# Substitutions in a minibinder against Abl-interactor 2a

A helical surface made largely of leucine, valine and alanine offers few hydrogen-bonding partners, so a binder must recognize it mainly by shape while accommodating the scattered charges nearby. This was the problem posed by the site on Abl-interactor 2a.

Target sequence: MAELQMLLEEEIPAGRRALLDSYHNLDRVAEYCENNYIQAADKQRALEETKAYTTQSLASVAYLINTLANNVLQMLDIQASQLRLECYFCKLA

Starting minibinder: DSFDDFFDALAAFADDDDFQKAADDLMDAMEKFMKDPKSPKNAKKLAKTAKKIVKAFEKKLDELLN

Folding the sequences together gives this model.
């Protein structure tokens, strides 16, 4: 089944790699938020940059998790349809 | 709005106590961040709780795929 194979071999693994990258980026966000404010000459600009960077980083995480969740649910739906068909044939036997 | 959809997806995706706690912690951190988004403390806490939910989500994916 080409759709299931694409999900298992390409889409979900690619999403997992992107999610791992976002996990490491969140370390950088945490360090940036702490250090940028302490070291900035323009404290107001530093706070705006903290807001923008944190918001963008979390939006990326939310997008990646939502995409992965939908791909996994689609995978499970395809597998469930195969199981229902097998159960139907069992009842006919 | 889009974050509401995200939290709905998290709730539908996994129903184990550790995952739910990580999602609740993220929701609390997000609420504080939304009230004062320029706060470095709120942004740092949000980043740290987001890391926890990413790790919990990846663990759940590993269980489902292996």
């Amino acid at each position: 089944m080409a759709e299931l194979q694409m999900l298992l071999e390409e889409e979900i693994p690619a999403g997992r790699r992107a999610l791992l990258d976002s996990y490491h980026n969140l370390d950088r966000v945490a360090e940036y938020c702490e250090n940028n404010y302490i070291q900035a000459a323009d404290k107001q600009r530093a706070l705006e940059e903290t807001k923008a960077y944190t918001t963008q980083s979390l939006a990326s995480v939310a997008y990646l998790i939502n995409t992965l969740a939908n791909n996994v649910l689609q995978m499970l739906d395809i597998q469930a349809s195969q199981l229902r068909l097998e159960c139907y044939f069992c009842k006919l036997a | 709005d889009s974050f509401d959809d995200f939290f709905d997806a998290l709730a539908a995706f996994a129903d184990d106590d550790d995952f739910q706690k990580a999602a609740d912690d993220l929701m609390d951190a997000m609420e504080k961040f939304m009230k004062d988004p320029k706060s470095p403390k709120n942004a740092k806490k949000l980043a740290k709780t987001a890391k926890k939910i990413v790790k919990a989500f990846e663990k759940k994916l590993d269980e489902l795929l292996n």

The binder had 66 residues in three helices. Each trial was compared with the parent sequence, meaning the best design up to that point. All structures and binding effects described here were predicted by computation, and none was measured.

## Trial 1: Leu46Met

The Leu46Met variant was predicted to bind about as well as the parent sequence. In the binder's third helix, Leu46 packed against target Leu58. The more flexible methionine kept that contact and also reached target Thr54, to no evident benefit, so leucine stayed.

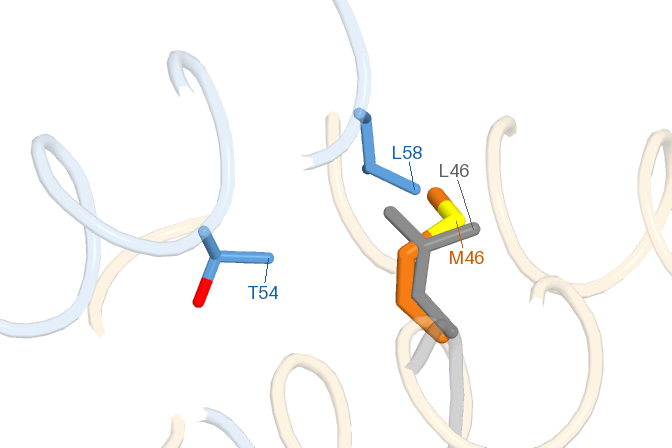
Leu46Met beside target Thr54 and Leu58, with the old side chain in gray, the new one in orange and target residues in blue. These views use one predicted model apiece and draw its polar contacts as dashes; the text goes by what most predictions agree on, which may be fewer bonds.

## Trial 2: Phe6Pro and Ala47Glu

For Phe6Pro with Ala47Glu, the computed verdict was a severely impaired binder with no reliable placement on the target. Phe6, in the first helix, had covered target Ala62 and Ile65, while Ala47, in the third, had faced target Val29 and Ala30. Proline disrupts helices and glutamate is costly to bury, so either could have been responsible. Both were discarded.

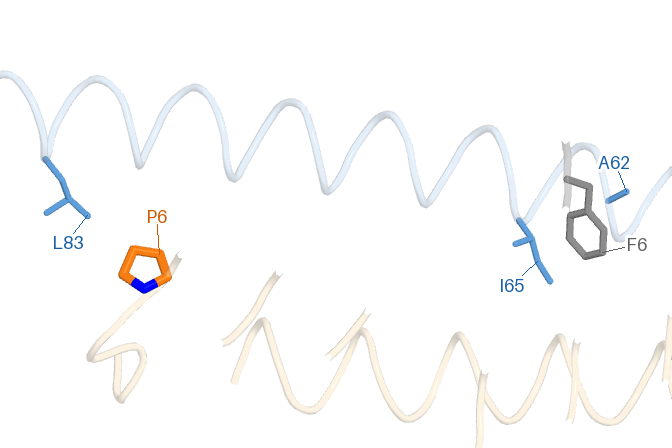
Phe6Pro near target Ala62 and Ile65, with the variant overlaid on the earlier pose.

## Trial 3: Leu65Ala

Leu65Ala sharply lowered predicted binding and was rejected. Near the end of the binder's third helix, Leu65 had rested against target Arg16 and Met75. The variant had no dependable pose, suggesting that a methyl group was too little to secure this end of the interface.

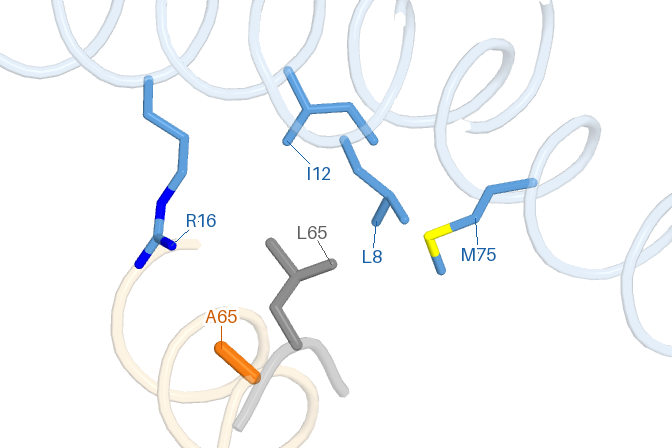
Leu65Ala overlaid on the earlier pose, near target Arg16 and Met75.

## Trial 4: Ala50Met

Under Ala50Met, the modelled interface became stronger. Midway along the third helix, Ala50 had touched only target Leu26, whereas methionine also reached target Leu58 and Val61, probably filling vacant hydrophobic space. The variant became the parent sequence.

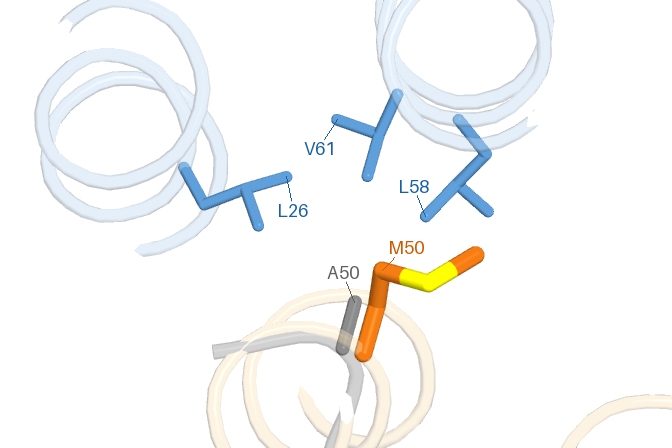
Ala50Met among target Leu26, Leu58 and Val61.

## Trial 5: Lys44Met

With Lys44Met, the binder's expected hold was neither tighter nor looser. Methionine preserved this third-helix position's packing on target Ala30 but gave up the salt bridge to target Glu34. That ion pair apparently contributed little here, as is common for charges exposed to water. Lysine was retained.

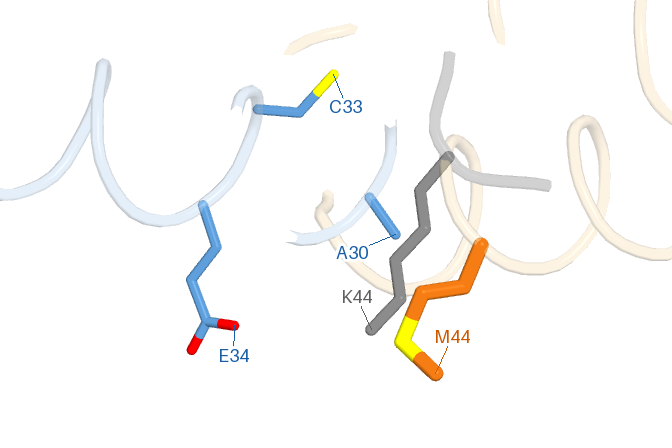
Lys44Met beside target Ala30 and Glu34.

## Trial 6: Phe6Tyr

Predicted binding deteriorated greatly with Phe6Tyr, and no convincing complex emerged. The substitution added only a hydroxyl to the ring that had lain on target Ala62 and Ile65. That nonpolar patch may have offered it neither room nor a hydrogen-bonding partner. Phenylalanine stayed.

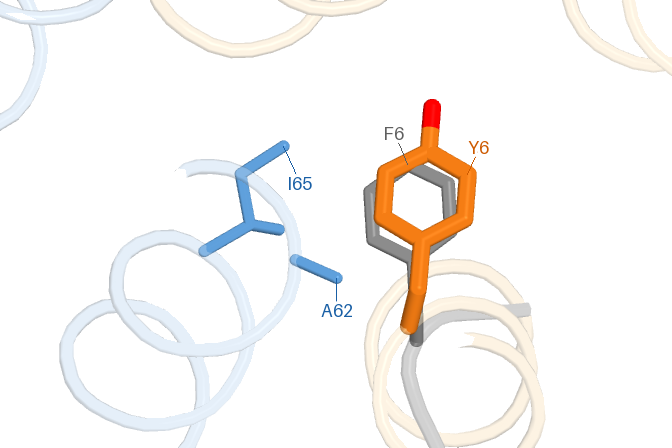
Phe6Tyr beside target Ala62 and Ile65.

## Trial 7: Phe13Trp and Leu61His

The variant carrying Phe13Trp and Leu61His was predicted to bind far worse and could not be placed with confidence. First-helix Phe13 had contacted target Ala69, Val72 and Leu73, and third-helix Leu61 had met target Arg16, Leu68 and Val72. Tryptophan's bulk or histidine's polarity could have spoiled the packing around that shared valine. The effects were not separated, and neither substitution was kept.

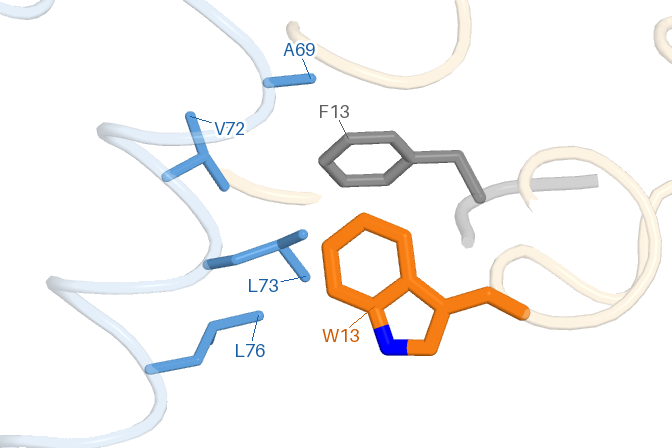
Phe13Trp near target Ala69, Val72 and Leu73, with the variant overlaid on the earlier pose.

## Trial 8: Ala43Leu

Ala43Leu yielded an improved binder in the prediction. Both side chains, early in the third helix, touched target Cys33, so the direct contacts did not explain the gain. Elsewhere, binder Phe33 reached target Thr50 and binder Lys51 packed against target Asp27, while binder Lys44 left target Ala30. The larger side chain may have adjusted how the binder sat. Leu43 was carried forward.

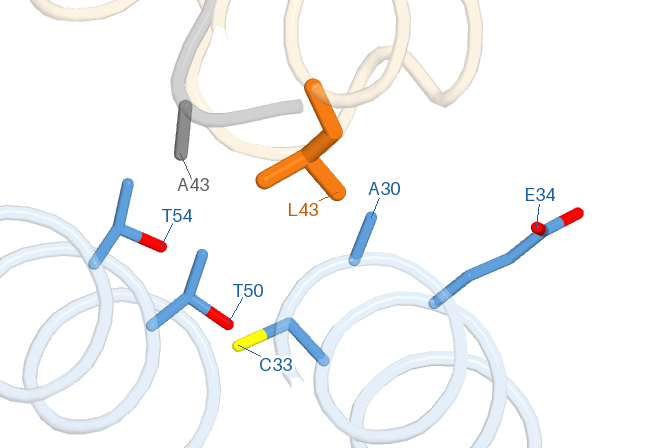
Ala43Leu near target Ala30, Cys33 and Thr54.

## Trial 9: Pro40Ser and Lys44Arg

Together, Pro40Ser and Lys44Arg raised computed binding. At the start of the third helix, Pro40 had simply rested on target Glu34, and serine added a hydrogen bond to it. Lys44 had by then only grazed Glu34, but arginine formed a salt bridge with it and packed on target Ala30. Binder Leu43 also shifted from target Cys33 to Ala30 and Thr54. Two donors plausibly suited the carboxylate, although neither substitution could be credited alone. Both entered the parent sequence.

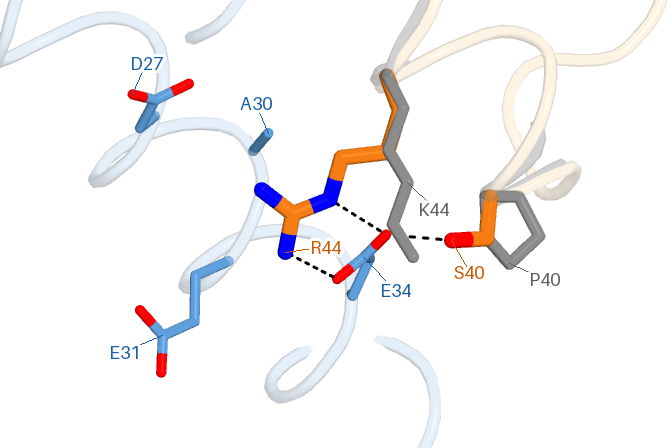
Pro40Ser and Lys44Arg near target Ala30 and Glu34.

## Trial 10: Ala47Ile

Under Ala47Ile, the modelled interface was essentially unchanged in strength. Alanine had scarcely reached target Leu26, whereas isoleucine packed on both Leu26 and Val29. Binder Lys51, one helical turn away, lost its packing on target Asp27, which may have offset the gain. Alanine remained.

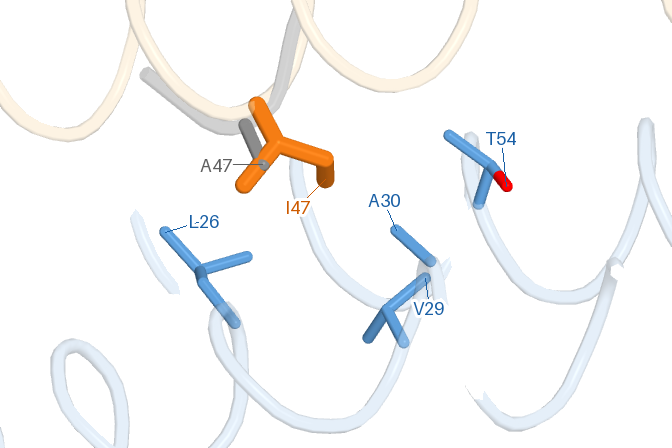
Ala47Ile beside target Leu26 and Val29.

## Trial 11: Leu46Phe

Leu46Phe loosened the binder's predicted hold and was dropped. Like methionine earlier, phenylalanine added target Thr54 to the existing Leu58 contact. However, binder Leu43 traded target Thr54 for Cys33, and binder Met50 lost target Val61. The rigid ring probably crowded neighbors that were already well placed.

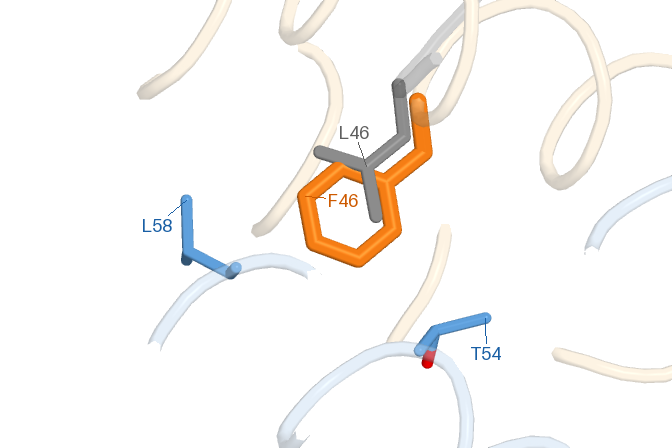
Leu46Phe beside target Thr54 and Leu58.

## Trial 12: Lys51Glu

Computed binding declined with Lys51Glu. From the third helix, lysine had lain along target Tyr23, Leu26 and Asp27 and formed a salt bridge with the aspartate. Glutamate kept only the Tyr23 packing and brought a negative charge close to Asp27. Repulsion and lost packing were both likely causes, and lysine was kept.

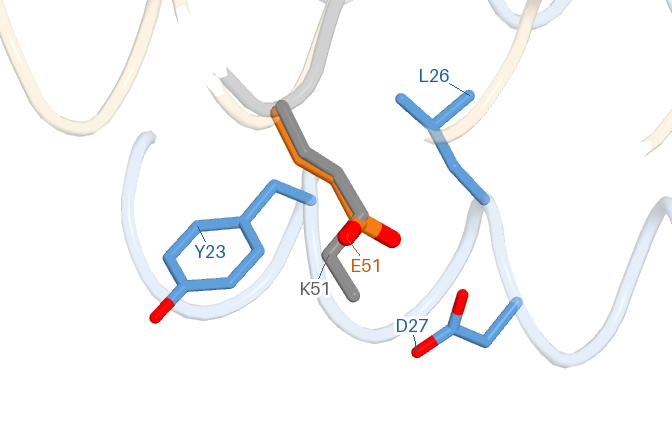
Lys51Glu near target Tyr23, Leu26 and Asp27.

## Trial 13: Met50Ile

The Met50Ile variant was expected to bind worse and was not adopted. Isoleucine touched the same target residues, Leu26, Leu58 and Val61, but binder Phe3, Leu43 and Leu46 lost their respective contacts with target Ala59, Thr54 and Leu58. Since methionine outperformed both alanine and isoleucine, this position seemed to need a long, unbranched side chain as well as hydrophobicity.

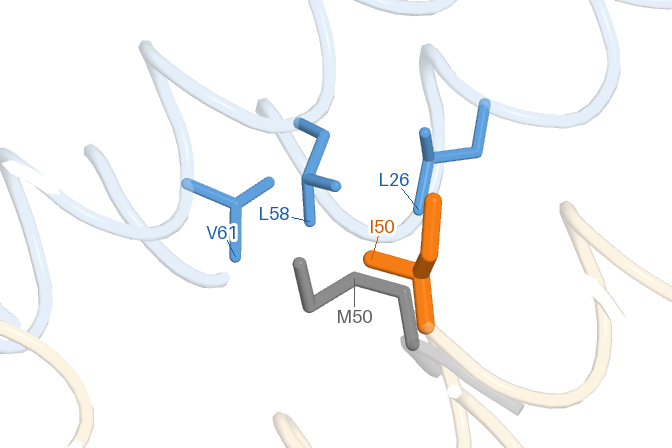
Met50Ile among target Leu26, Leu58 and Val61.

## Trial 14: Leu43Ala

The reversion Leu43Ala produced an impaired binder in the model. Alanine kept target Ala30 but exchanged Thr54 for Cys33. Among other shifts, binder Ser40 lost its hydrogen bond to target Glu34, and binder Lys38 left target Leu47. Leucine, now favored in two backgrounds, perhaps helped seat this end of the helix, and it stayed.

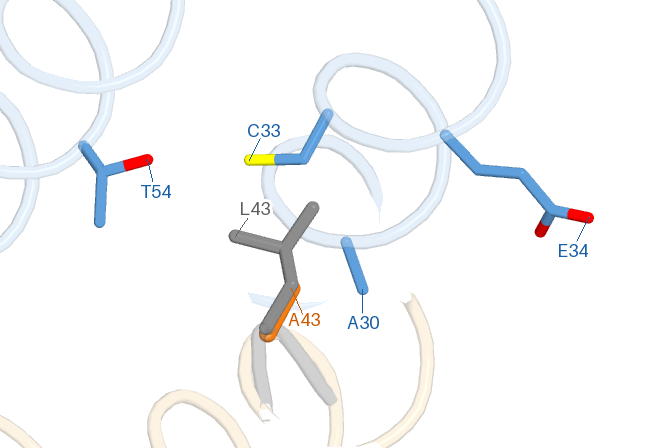
Leu43Ala near target Ala30, Cys33 and Thr54.

## Trial 15: Val54Ile and Glu58Asp

Val54Ile with Glu58Asp kept predicted binding steady. In the third helix, isoleucine retained valine's contacts with target Leu19 and Tyr23 and added Val61, while the shorter aspartate still formed a salt bridge with target Arg16. The pair preserved the local chemistry without a clear advantage, so the parent sequence stood.

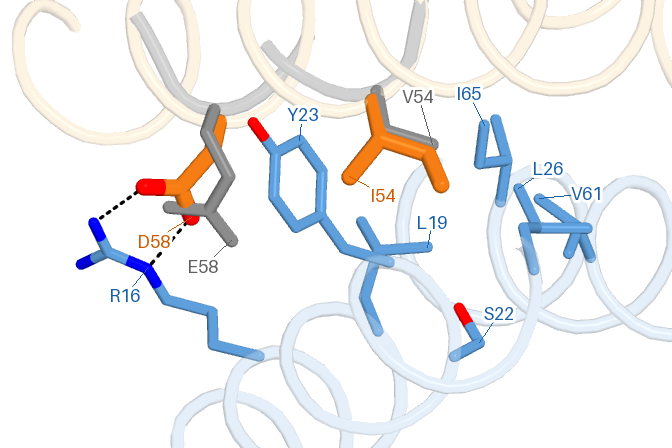
Val54Ile and Glu58Asp near target Arg16, Leu19, Tyr23 and Val61.

## Trial 16: Phe3Arg

Under Phe3Arg, the computed interface became much weaker. Near the start of the first helix, Phe3 had covered target Leu58, Ala59 and Ala62. Arginine only brushed the distant target residues Leu76 and Ala80, suggesting that the binder had shifted once a charge replaced its nonpolar anchor. The substitution was rejected.

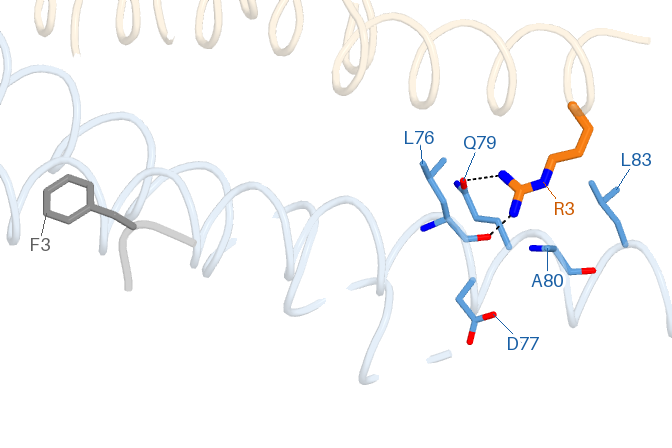
Phe3Arg near target Leu76 and Ala80, with the earlier binder overlaid on the new pose.

## Trial 17: Met30His and Phe57Tyr

Met30His with Phe57Tyr left the predicted hold far looser. Second-helix Met30 had no consistent target contact, and histidine hardly touched target Leu58. In the third helix, Phe57 had nestled among target Leu19, Ile65, Leu68 and Ala69. Tyrosine lost the Ala69 packing but hydrogen-bonded to the backbone of Ile65 and Ala69. A buried hydroxyl may have been costly despite those bonds, or histidine may have disturbed the binder's own core. Neither was kept.

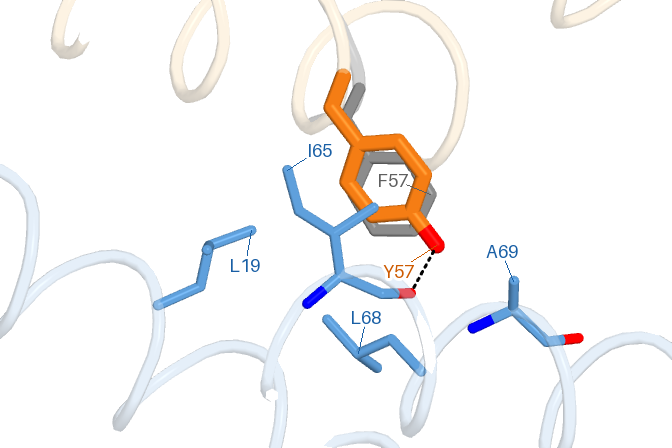
Phe57Tyr among target Leu19, Ile65, Leu68 and Ala69.

## What the predictions favored

The best design carried Pro40Ser, Ala43Leu, Lys44Arg and Ala50Met. It was predicted to bind far better than the starting design, with a confidently modelled interface.

Final minibinder: DSFDDFFDALAAFADDDDFQKAADDLMDAMEKFMKDPKSSKNLRKLAKTMKKIVKAFEKKLDELLN

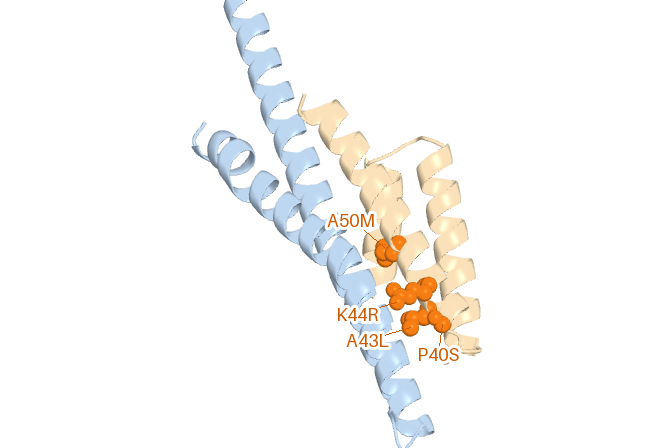
The final complex, with the target in pale blue, the binder in pale orange and the substituted side chains as orange spheres.

The predictions favored a well-fitted nonpolar core. Binder Phe3 and Phe6 covered the patch around target Ala62, and Leu65 secured the end near target Met75. Position 50 preferred a long, flexible methionine reaching target Leu26, Leu58 and Val61, and position 43 preferred leucine to alanine. Binder Phe13, Phe57 and Leu61 extended the core, although they were changed only in pairs.

Around that core, the models favored polar groups matched to the target's charges: binder Lys51 opposite Asp27, the Ser40 and Arg44 combination at Glu34, and acidic residues at 58 and 62 facing Arg16.

The changes to avoid, according to the predictions, were polar groups on the aromatic anchors, shrinking Leu65, a ring at 46, isoleucine at 50 and a negative charge at 51. An additional contact often brought no computed gain, so each side chain had to be judged together with its effect on its neighbors.